# Mutations in a minibinder against a Hyphomicrobiales ribosomal subunit interface protein

The target was the ribosomal subunit interface protein from Hyphomicrobiales.

Target sequence: MNLENMDSVITIESASVDLGEAFRSHAQQGITRAASKYFGRLNAASVHVSREGILFRCTVNMQMGALKTMSAEAQDKDCYVAFKSAMDKVEKQLRRAKRELREDKATRIDKDATLRDGLGSSSPV

Starting binder sequence: ERLLDKVQFAIISPKTGKIYYNQVGVYEEDGEIDGEIDAYNENNEKIVPSLEDIELILSFSRKRLTKFSEKELETILEEIRQQIEFIIRNQ

The two are predicted to dock like this:
């Protein structure tokens, strides 16, 4: 696979708006950077942009390796801001997935100490 | 990325009446704060909190996360809420 052929797995679509080449390139680069940063194996990604009144709605989906598809959306008057906001949410999901795979995250709950500090309840005392 | 704080607490679920344990971690990466929650039953098996548990979880997280400003804490609590809602929607 050619290194310049990443757009074969990235789909950028719009409804009722012409996004222009600059935005499409920007979104493609953003997805590529995120894929490289967290897991490096992007199986599929999509960016969907629509316009409703003065707002753009941007939905970003990324499927990495064996993970389930990560999805988020955001709205803004500026499509670049909408994309960045949605992309930031997807990156948070990727970070959490990466933490889940780390073995040193499995710190055991100290049940005795936790119960001594008080039990949380909405029940009557 | 960097771990800023990690706290633990037990709650009794308003929905189920059962006790379970929560661990909340707060991380910082590239100037952004990221809150993460994991929940475990009495057998140390990972579970997903119920929607009805969220406000109690946030209340206890606020009481334990004493190292943060009010603005930072509101960001962290919103991240925890969104994480729980996301997990529930996708299970």
């Amino acid at each position: 696979m050619n290194l310049e052929n990443m757009d074969s797995v990235i789909t950028i679509e719009s409804a009722s708006v012409d996004l222009g080449e600059a935005f499409r390139s920007h979104a493609q680069q953003g997805i590529t950077r995120a894929a490289s940063k967290y897991f490096g194996r992007l199986n599929a990604a999509s960016v969907h942009v629509s316009r409703e009144g003065i707002l753009f709605r941007c939905t970003v989906n990324m499927q990495m390796g064996a993970l389930k598809t990560m999805s988020a959306e955001a709205q803004d008057k500026d499509c670049y801001v909408a994309f960045k906001s949605a992309m930031d949410k997807v990156e948070k999901q990727l970070r959490r997935a990466k933490r889940e795979l780390r073995e040193d995250k499995a710190t055991r709950i100290d049940k005795d100490a936790t119960l001594r500090d008080g039990l949380g309840s909405s029940s009557p005392v | 990325e960097r771990l800023l704080d990690k706290v633990q607490f037990a709650i009794i679920s308003p929905k189920t009446g059962k006790i379970y344990y929560n661990q909340v971690g707060v991380y910082e990466e590239d100037g952004e704060i990221d809150g993460e929650i994991d929940a475990y039953n009495e057998n140390n098996e990972k579970i997903v909190p119920s929607l009805e548990d969220i406000e109690l979880i946030l209340s206890f997280s606020r009481k334990r996360l004493t190292k943060f400003s009010e603005k930072e804490l509101e960001t962290i609590l919103e991240e925890i809420r969104q994480q729980i809602e996301f997990i529930i929607r996708n299970q």

All structures and binding changes described here were computed, not measured.

## E79D/F86N

In the binder's second helix, Glu79 formed a salt bridge with target Lys92, and Phe86 rested against target Gln93. The prediction for E79D/F86N was that binding went sharply up, and this candidate became the parent.

Asp79 kept the bridge, while Asn86 only grazed target Ser71 and Gln93. The backbone of binder Ile33 gained a hydrogen bond to target Lys92. The shorter acid may have let the binder settle more closely there, though neither mutation was tested alone.

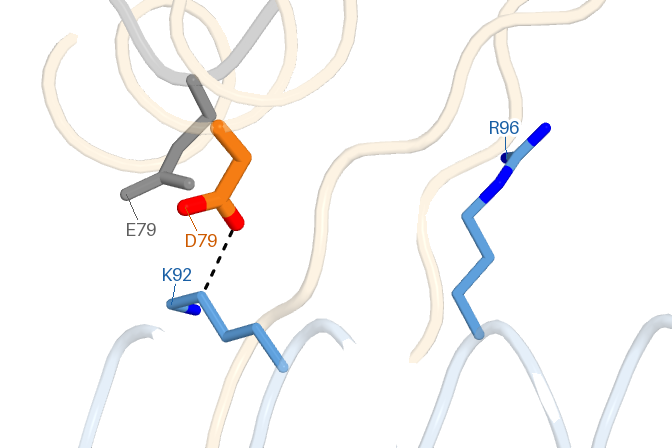
E79D beside target Lys92 and Arg96, with the old side chain gray, the new one orange and target residues blue. Throughout, dashed lines are the polar contacts of just the one model drawn; only those that persist from model to model count as bonds in the text.

## R64A/N86Q

Binder Arg64, in the first helix, brushed target Asp117 and Gly118, as Asn86 did target Ser71 and Gln93. With R64A/N86Q in place, the binder was predicted to underperform the parent, which was kept.

Gln86 leaned on target Gln93, but Ala64 made no lasting contact, and binder Ile33 and Asp34 lost their polar links to target Lys92. Those losses may have outweighed the added packing.

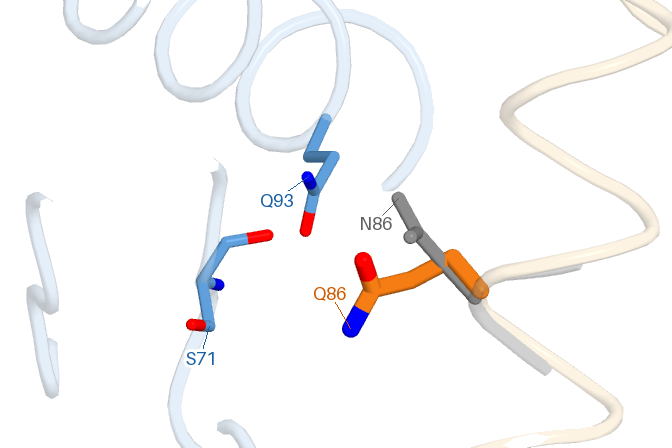
N86Q with target Ser71 and Gln93.

## I11V/I37E

Binder Ile11, in the first strand, lightly touched target Leu119, and the backbone of Ile37, in the third, hydrogen-bonded to target Arg96. With I11V/I37E, the binder was expected to bind far less avidly, and the pair was dropped.

No reliable bound arrangement emerged, so contacts could not explain the result. Trading a strand-favoring, hydrophobic isoleucine for a charged residue may have unsettled the sheet.

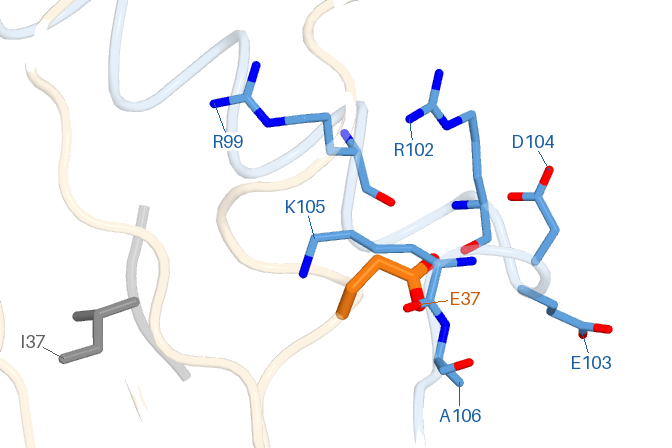
I37E laid onto the parent's pose, near target Arg99, Glu103, Asp104 and Lys105.

## I12L/E32K

Binder Ile12, in the first strand, lay against target Leu119, while Glu32, in the third, skimmed target Arg95. Taken together, the mutations were predicted to disfavor binding and were not kept.

Leu12 lost steady contact. Lys32 paired with target Asp88 but approached the like charge of target Lys84, and binder Asp34 lost its bridge to target Lys92. Either lost packing or added positive charge could have been responsible.

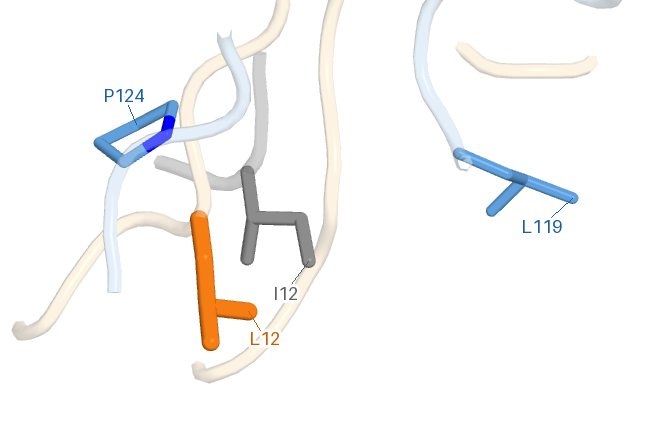
I12L with target Leu119 and Pro124.

## S59E/R62K

Neither Ser59 nor Arg62, in the binder's first helix, had a stable target contact. What S59E/R62K did to modelled binding was leave it about as it was, so the parent stayed.

Glu59 just reached target Ser121, and Lys62 remained free. Both positions probably lay too far out for these changes to matter.

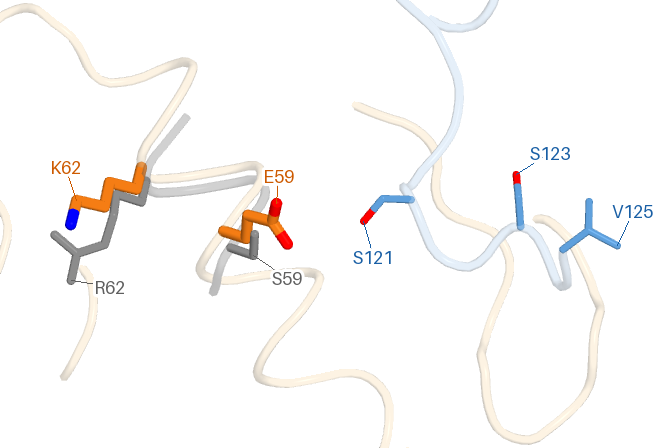
S59E/R62K with target Ser121, Ser123 and Val125.

## D38Q/R64H

Binder Asp38, in the third strand, bridged to target Arg96 and Lys105 while sitting near the like-charged target Glu100. Binder Arg64 grazed target Asp117 and Gly118. The computed call for D38Q/R64H was that binding went down, and the parent stood.

Neither new residue held a contact. Removing the acid relieved a repulsion but also sacrificed its salt bridges, plausibly a poor trade. The loss of Arg64 may also have contributed.

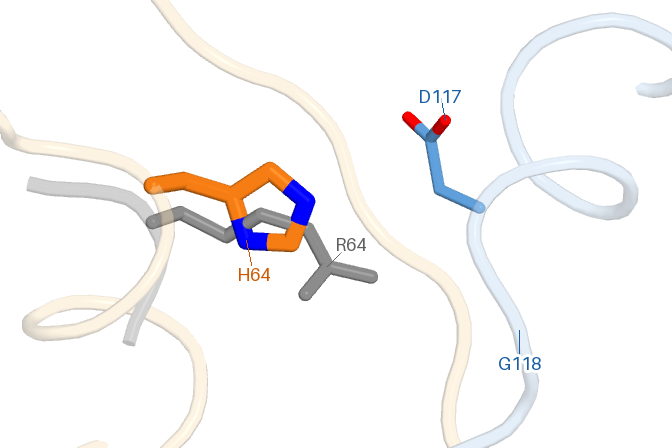
R64H with target Asp117 and Gly118.

## N86F/I87D

In the binder's second helix, Asn86 made glancing contact with target Ser71 and Gln93, and Ile87 had no steady partner. With N86F/I87D in place, the binder was predicted to outbind the parent, and replaced it.

The restored Phe86 covered target Met70 and Gln93, and Asp87 formed a salt bridge with target Arg96. Both the aromatic surface and the new charge pair could have helped. The result also suggested that the earlier gain had not required removing Phe86.

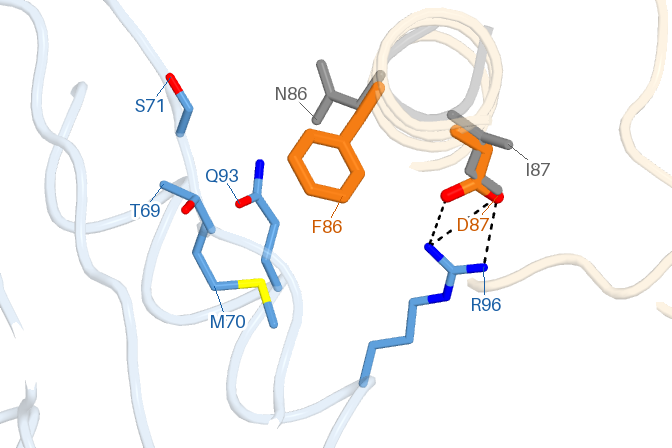
N86F/I87D with target Met70, Gln93 and Arg96.

## A10Q/E32Q

Binder Ala10, in the first strand, shared a backbone hydrogen bond with target Gly120, and Glu32 lay along target Arg95. With A10Q/E32Q, the binder was expected to bind much as before, and the parent was retained.

Gln32 kept its packing, which apparently needed no charge. Gln10 met target Thr114, but binder positions 10 and 12 lost their backbone bonds to target Gly120, perhaps cancelling that gain.

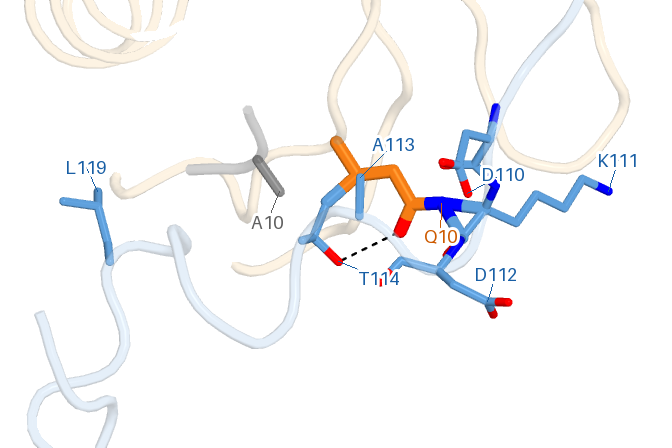
A10Q with target Asp110 through Thr114 and Leu119.

## F9Q/K46Y

Binder Phe9, in the first strand, brushed target Thr114. Lys46, in a binder loop, bridged to target Glu100 but sat near the positive target Arg96. As a pair, the mutations appeared binding-neutral in the prediction and were not adopted.

Gln9 kept the faint contact, while Tyr46 rested on target Lys105 and hydrogen-bonded to its backbone. This may have been an even exchange for the salt bridge.

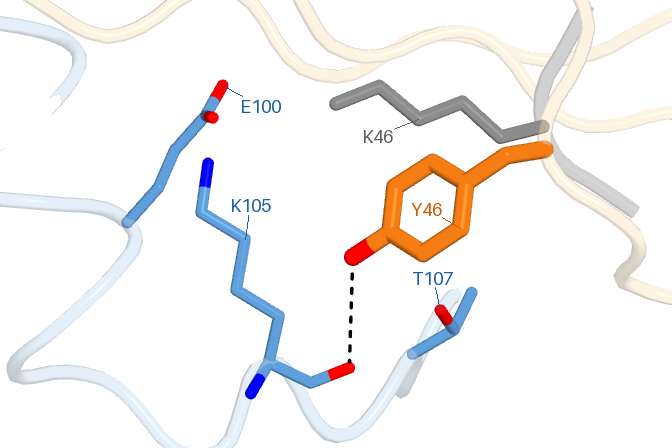
K46Y with target Glu100, Lys105 and Thr107.

## F9Q/D79Y

Binder Phe9 lightly touched target Thr114, and Asp79 held its salt bridge with target Lys92. What F9Q/D79Y did to predicted binding was weaken it greatly, leaving the parent in place.

Tyr79 still lay against the lysine but could not pair with its charge. Since F9Q had been tolerated alongside K46Y, losing the acid was the likelier cause.

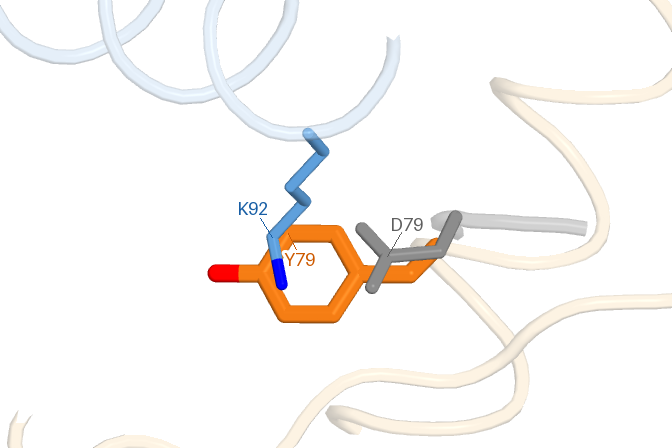
D79Y with target Lys92.

## E36W/D87E

Binder Glu36, in the third strand, lay against target Arg96 and bridged to target Arg99 and Lys105. Binder Asp87 paired with that same Arg96. The call for E36W/D87E was that computed binding fell, and the candidate was set aside.

Trp36 found no steady partner, and Glu87 sat near target Glu100 without its former bridge. Both mutations removed charge pairs, which probably accounted for the decline.

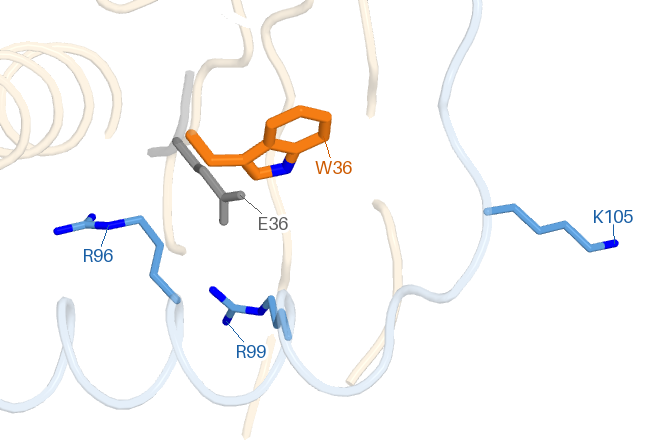
E36W with target Arg96, Arg99 and Lys105.

## Q82E/F86Y

In the binder's second helix, Gln82 rested on target Lys89, and Phe86 on target Met70 and Gln93. With Q82E/F86Y in place, the binder was predicted to roughly match the parent, which stayed.

Both kept their packing. Glu82 added a salt bridge to target Lys89, and Tyr86 a hydrogen bond to the backbone of target Thr69. These bonds may have merely repaid the cost of displacing water.

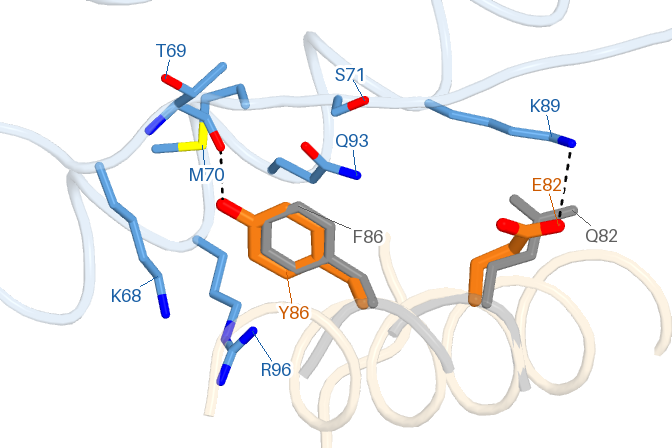
Q82E/F86Y with target Thr69, Met70, Lys89 and Gln93.

## D34K/N90E

Binder Asp34, in the third strand, bridged to target Lys92, Arg95 and Arg99. Asn90, near the end of the binder's second helix, skimmed target Lys68 and Thr69. With D34K/N90E, the binder was expected to bind much less avidly, and neither mutation was kept.

The candidate could not be placed on the target with confidence. A lysine facing that basic cluster would likely be repelled, although the effect of N90E was not separated out.

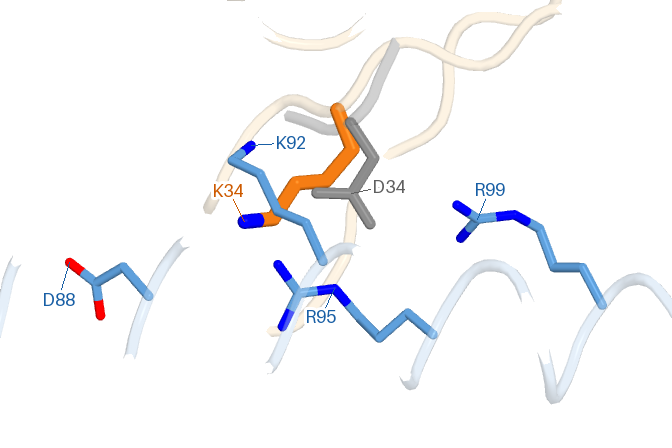
D34K laid onto the parent's pose, with target Asp88, Lys92, Arg95 and Arg99.

## Y21L/Q82W

Binder Tyr21, in the second strand, nestled among target Ile109, Lys111, Thr114 and Leu115, while Gln82 touched target Lys89. Taken together, the mutations were predicted to disfavor binding, and the parent remained.

Leu21 no longer reached target Thr114, and binder Ile12 lost its backbone bond to target Gly120. Trp82 added contact with target Ala72. The smaller leucine may have filled its site less well, or the bulky tryptophan may have shifted the fit.

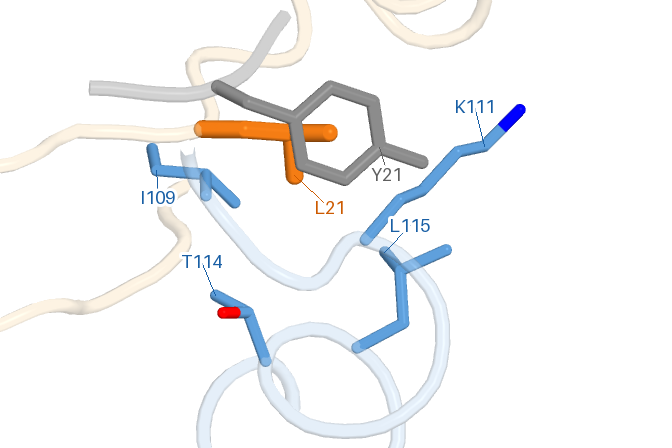
Y21L with target Ile109, Lys111, Thr114 and Leu115.

## I12L/E36S

Binder Ile12 touched target Leu119 and bonded through its backbone to target Gly120, while Glu36 engaged target Arg96, Arg99 and Lys105. The modelled effect of I12L/E36S was to weaken binding, so the pair was dropped.

Leu12 preserved its contacts this time, but Ser36 only grazed the arginines, and binder Ile33 and Asp34 lost their polar links to target Lys92. The missing salt bridges seemed the likeliest cause.

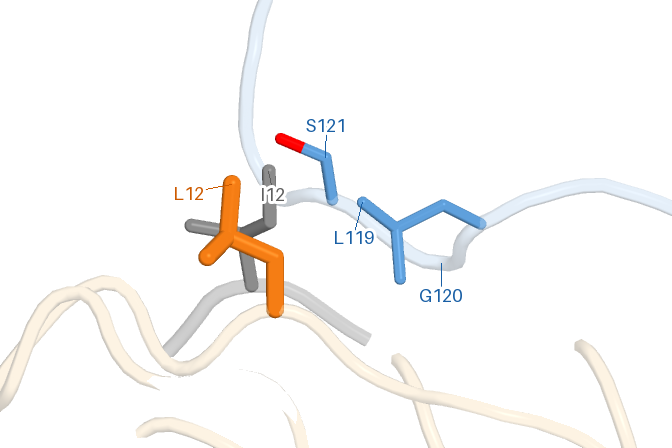
I12L with target Leu119, Gly120 and Ser121.

## Q82D/N90Q

Binder Gln82 lay against target Lys89, and Asn90 just reached target Lys68 and Thr69. The prediction for Q82D/N90Q was that binding went up, and this candidate became the parent.

Asp82 only brushed its lysine, while the longer Gln90 settled against target Lys68. The extra reach may have helped, as may more negative charge near a basic helix, but neither was isolated.

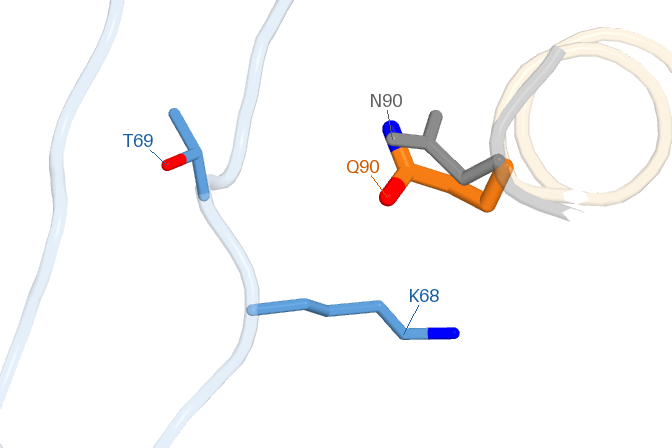
N90Q with target Lys68 and Thr69.

## D30P/D82A

Asp30, in a binder loop, bridged to target Lys37, and Asp82 grazed target Lys89. With D30P/D82A in place, the binder was predicted to fall short of the parent, which was kept.

Neither replacement held a contact, and binder Glu29 lost its bridge to target Lys98. Removing the acids probably reduced attraction, and proline may also have distorted the loop.

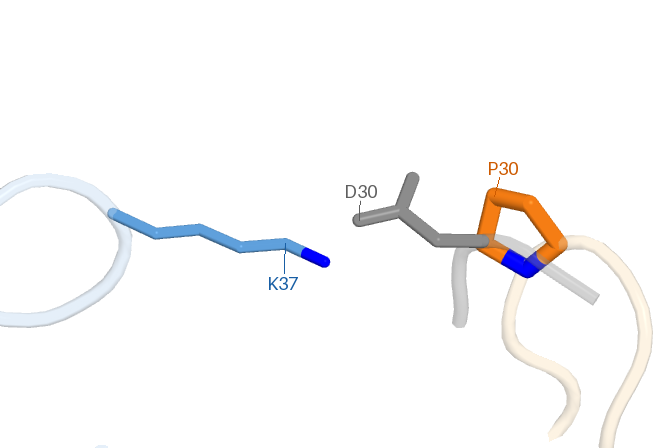
D30P with target Lys37.

## Q23Y/D79G

Binder Gln23, in the second strand, rested on target Thr107 and Ile109, while Asp79 paired with target Lys92. With Q23Y/D79G, the binder was expected to bind far less avidly, and the parent stood.

Tyr23 moved to target Lys111, packing there and bonding to its backbone. Gly79 lost the salt bridge and may have loosened its helix. The parallel with D79Y pointed to the missing acid, without clearing Q23Y.

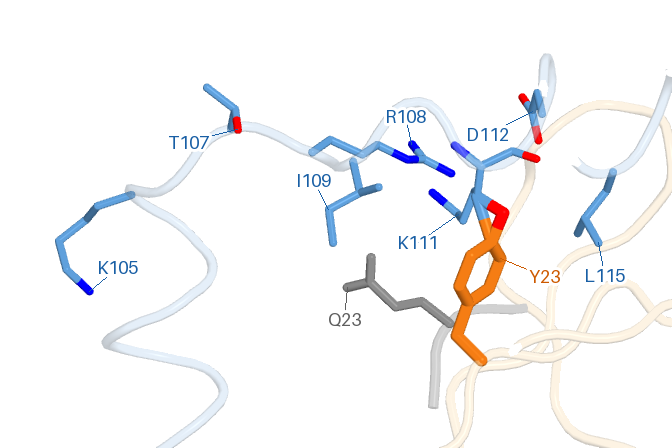
Q23Y with target Thr107, Ile109 and Lys111.

## E79D/Q82D/I87D/N90Q

The best design overall was the Q82D/N90Q candidate, which also carried E79D and I87D, with Phe86 restored. It was predicted to bind far better than the start, with a confidently modelled interface.

Final binder sequence: ERLLDKVQFAIISPKTGKIYYNQVGVYEEDGEIDGEIDAYNENNEKIVPSLEDIELILSFSRKRLTKFSEKELETILEDIRDQIEFDIRQQ

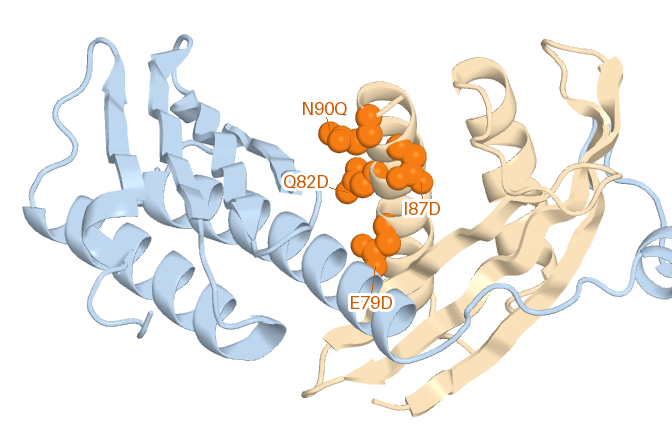
The final complex, with the target pale blue, the binder pale orange and side chains that differ from the start as orange spheres.

## What this target wants from a binder

The predictions favored acids facing the target's basic helix. Binder Asp79 paired with target Lys92, Asp34 with target Lys92, Arg95 and Arg99, Glu36 with target Arg99, and Asp87 with target Arg96. Binder Asp30 added a bridge to target Lys37. Length seemed to matter too, since the better designs had aspartate rather than glutamate at binder positions 79 and 87.

Around those charges, the favored designs supplied packing. Binder position 86 suited an aromatic ring against target Met70 and Gln93, and Gln90 reached target Lys68. Binder Tyr21 fitted among target Ile109, Lys111, Thr114 and Leu115, while the hydrophobic Ile12 met target Leu119.

The predictions argued most strongly against candidates that removed the acid at binder position 79, reversed the charge at 34 or carried I11V/I37E. Those that stripped acids from 30, 36 or 38, replaced Arg64, or put leucine at 12 or 21 also fared worse. Because every candidate changed two residues, these single-position preferences remain inferences.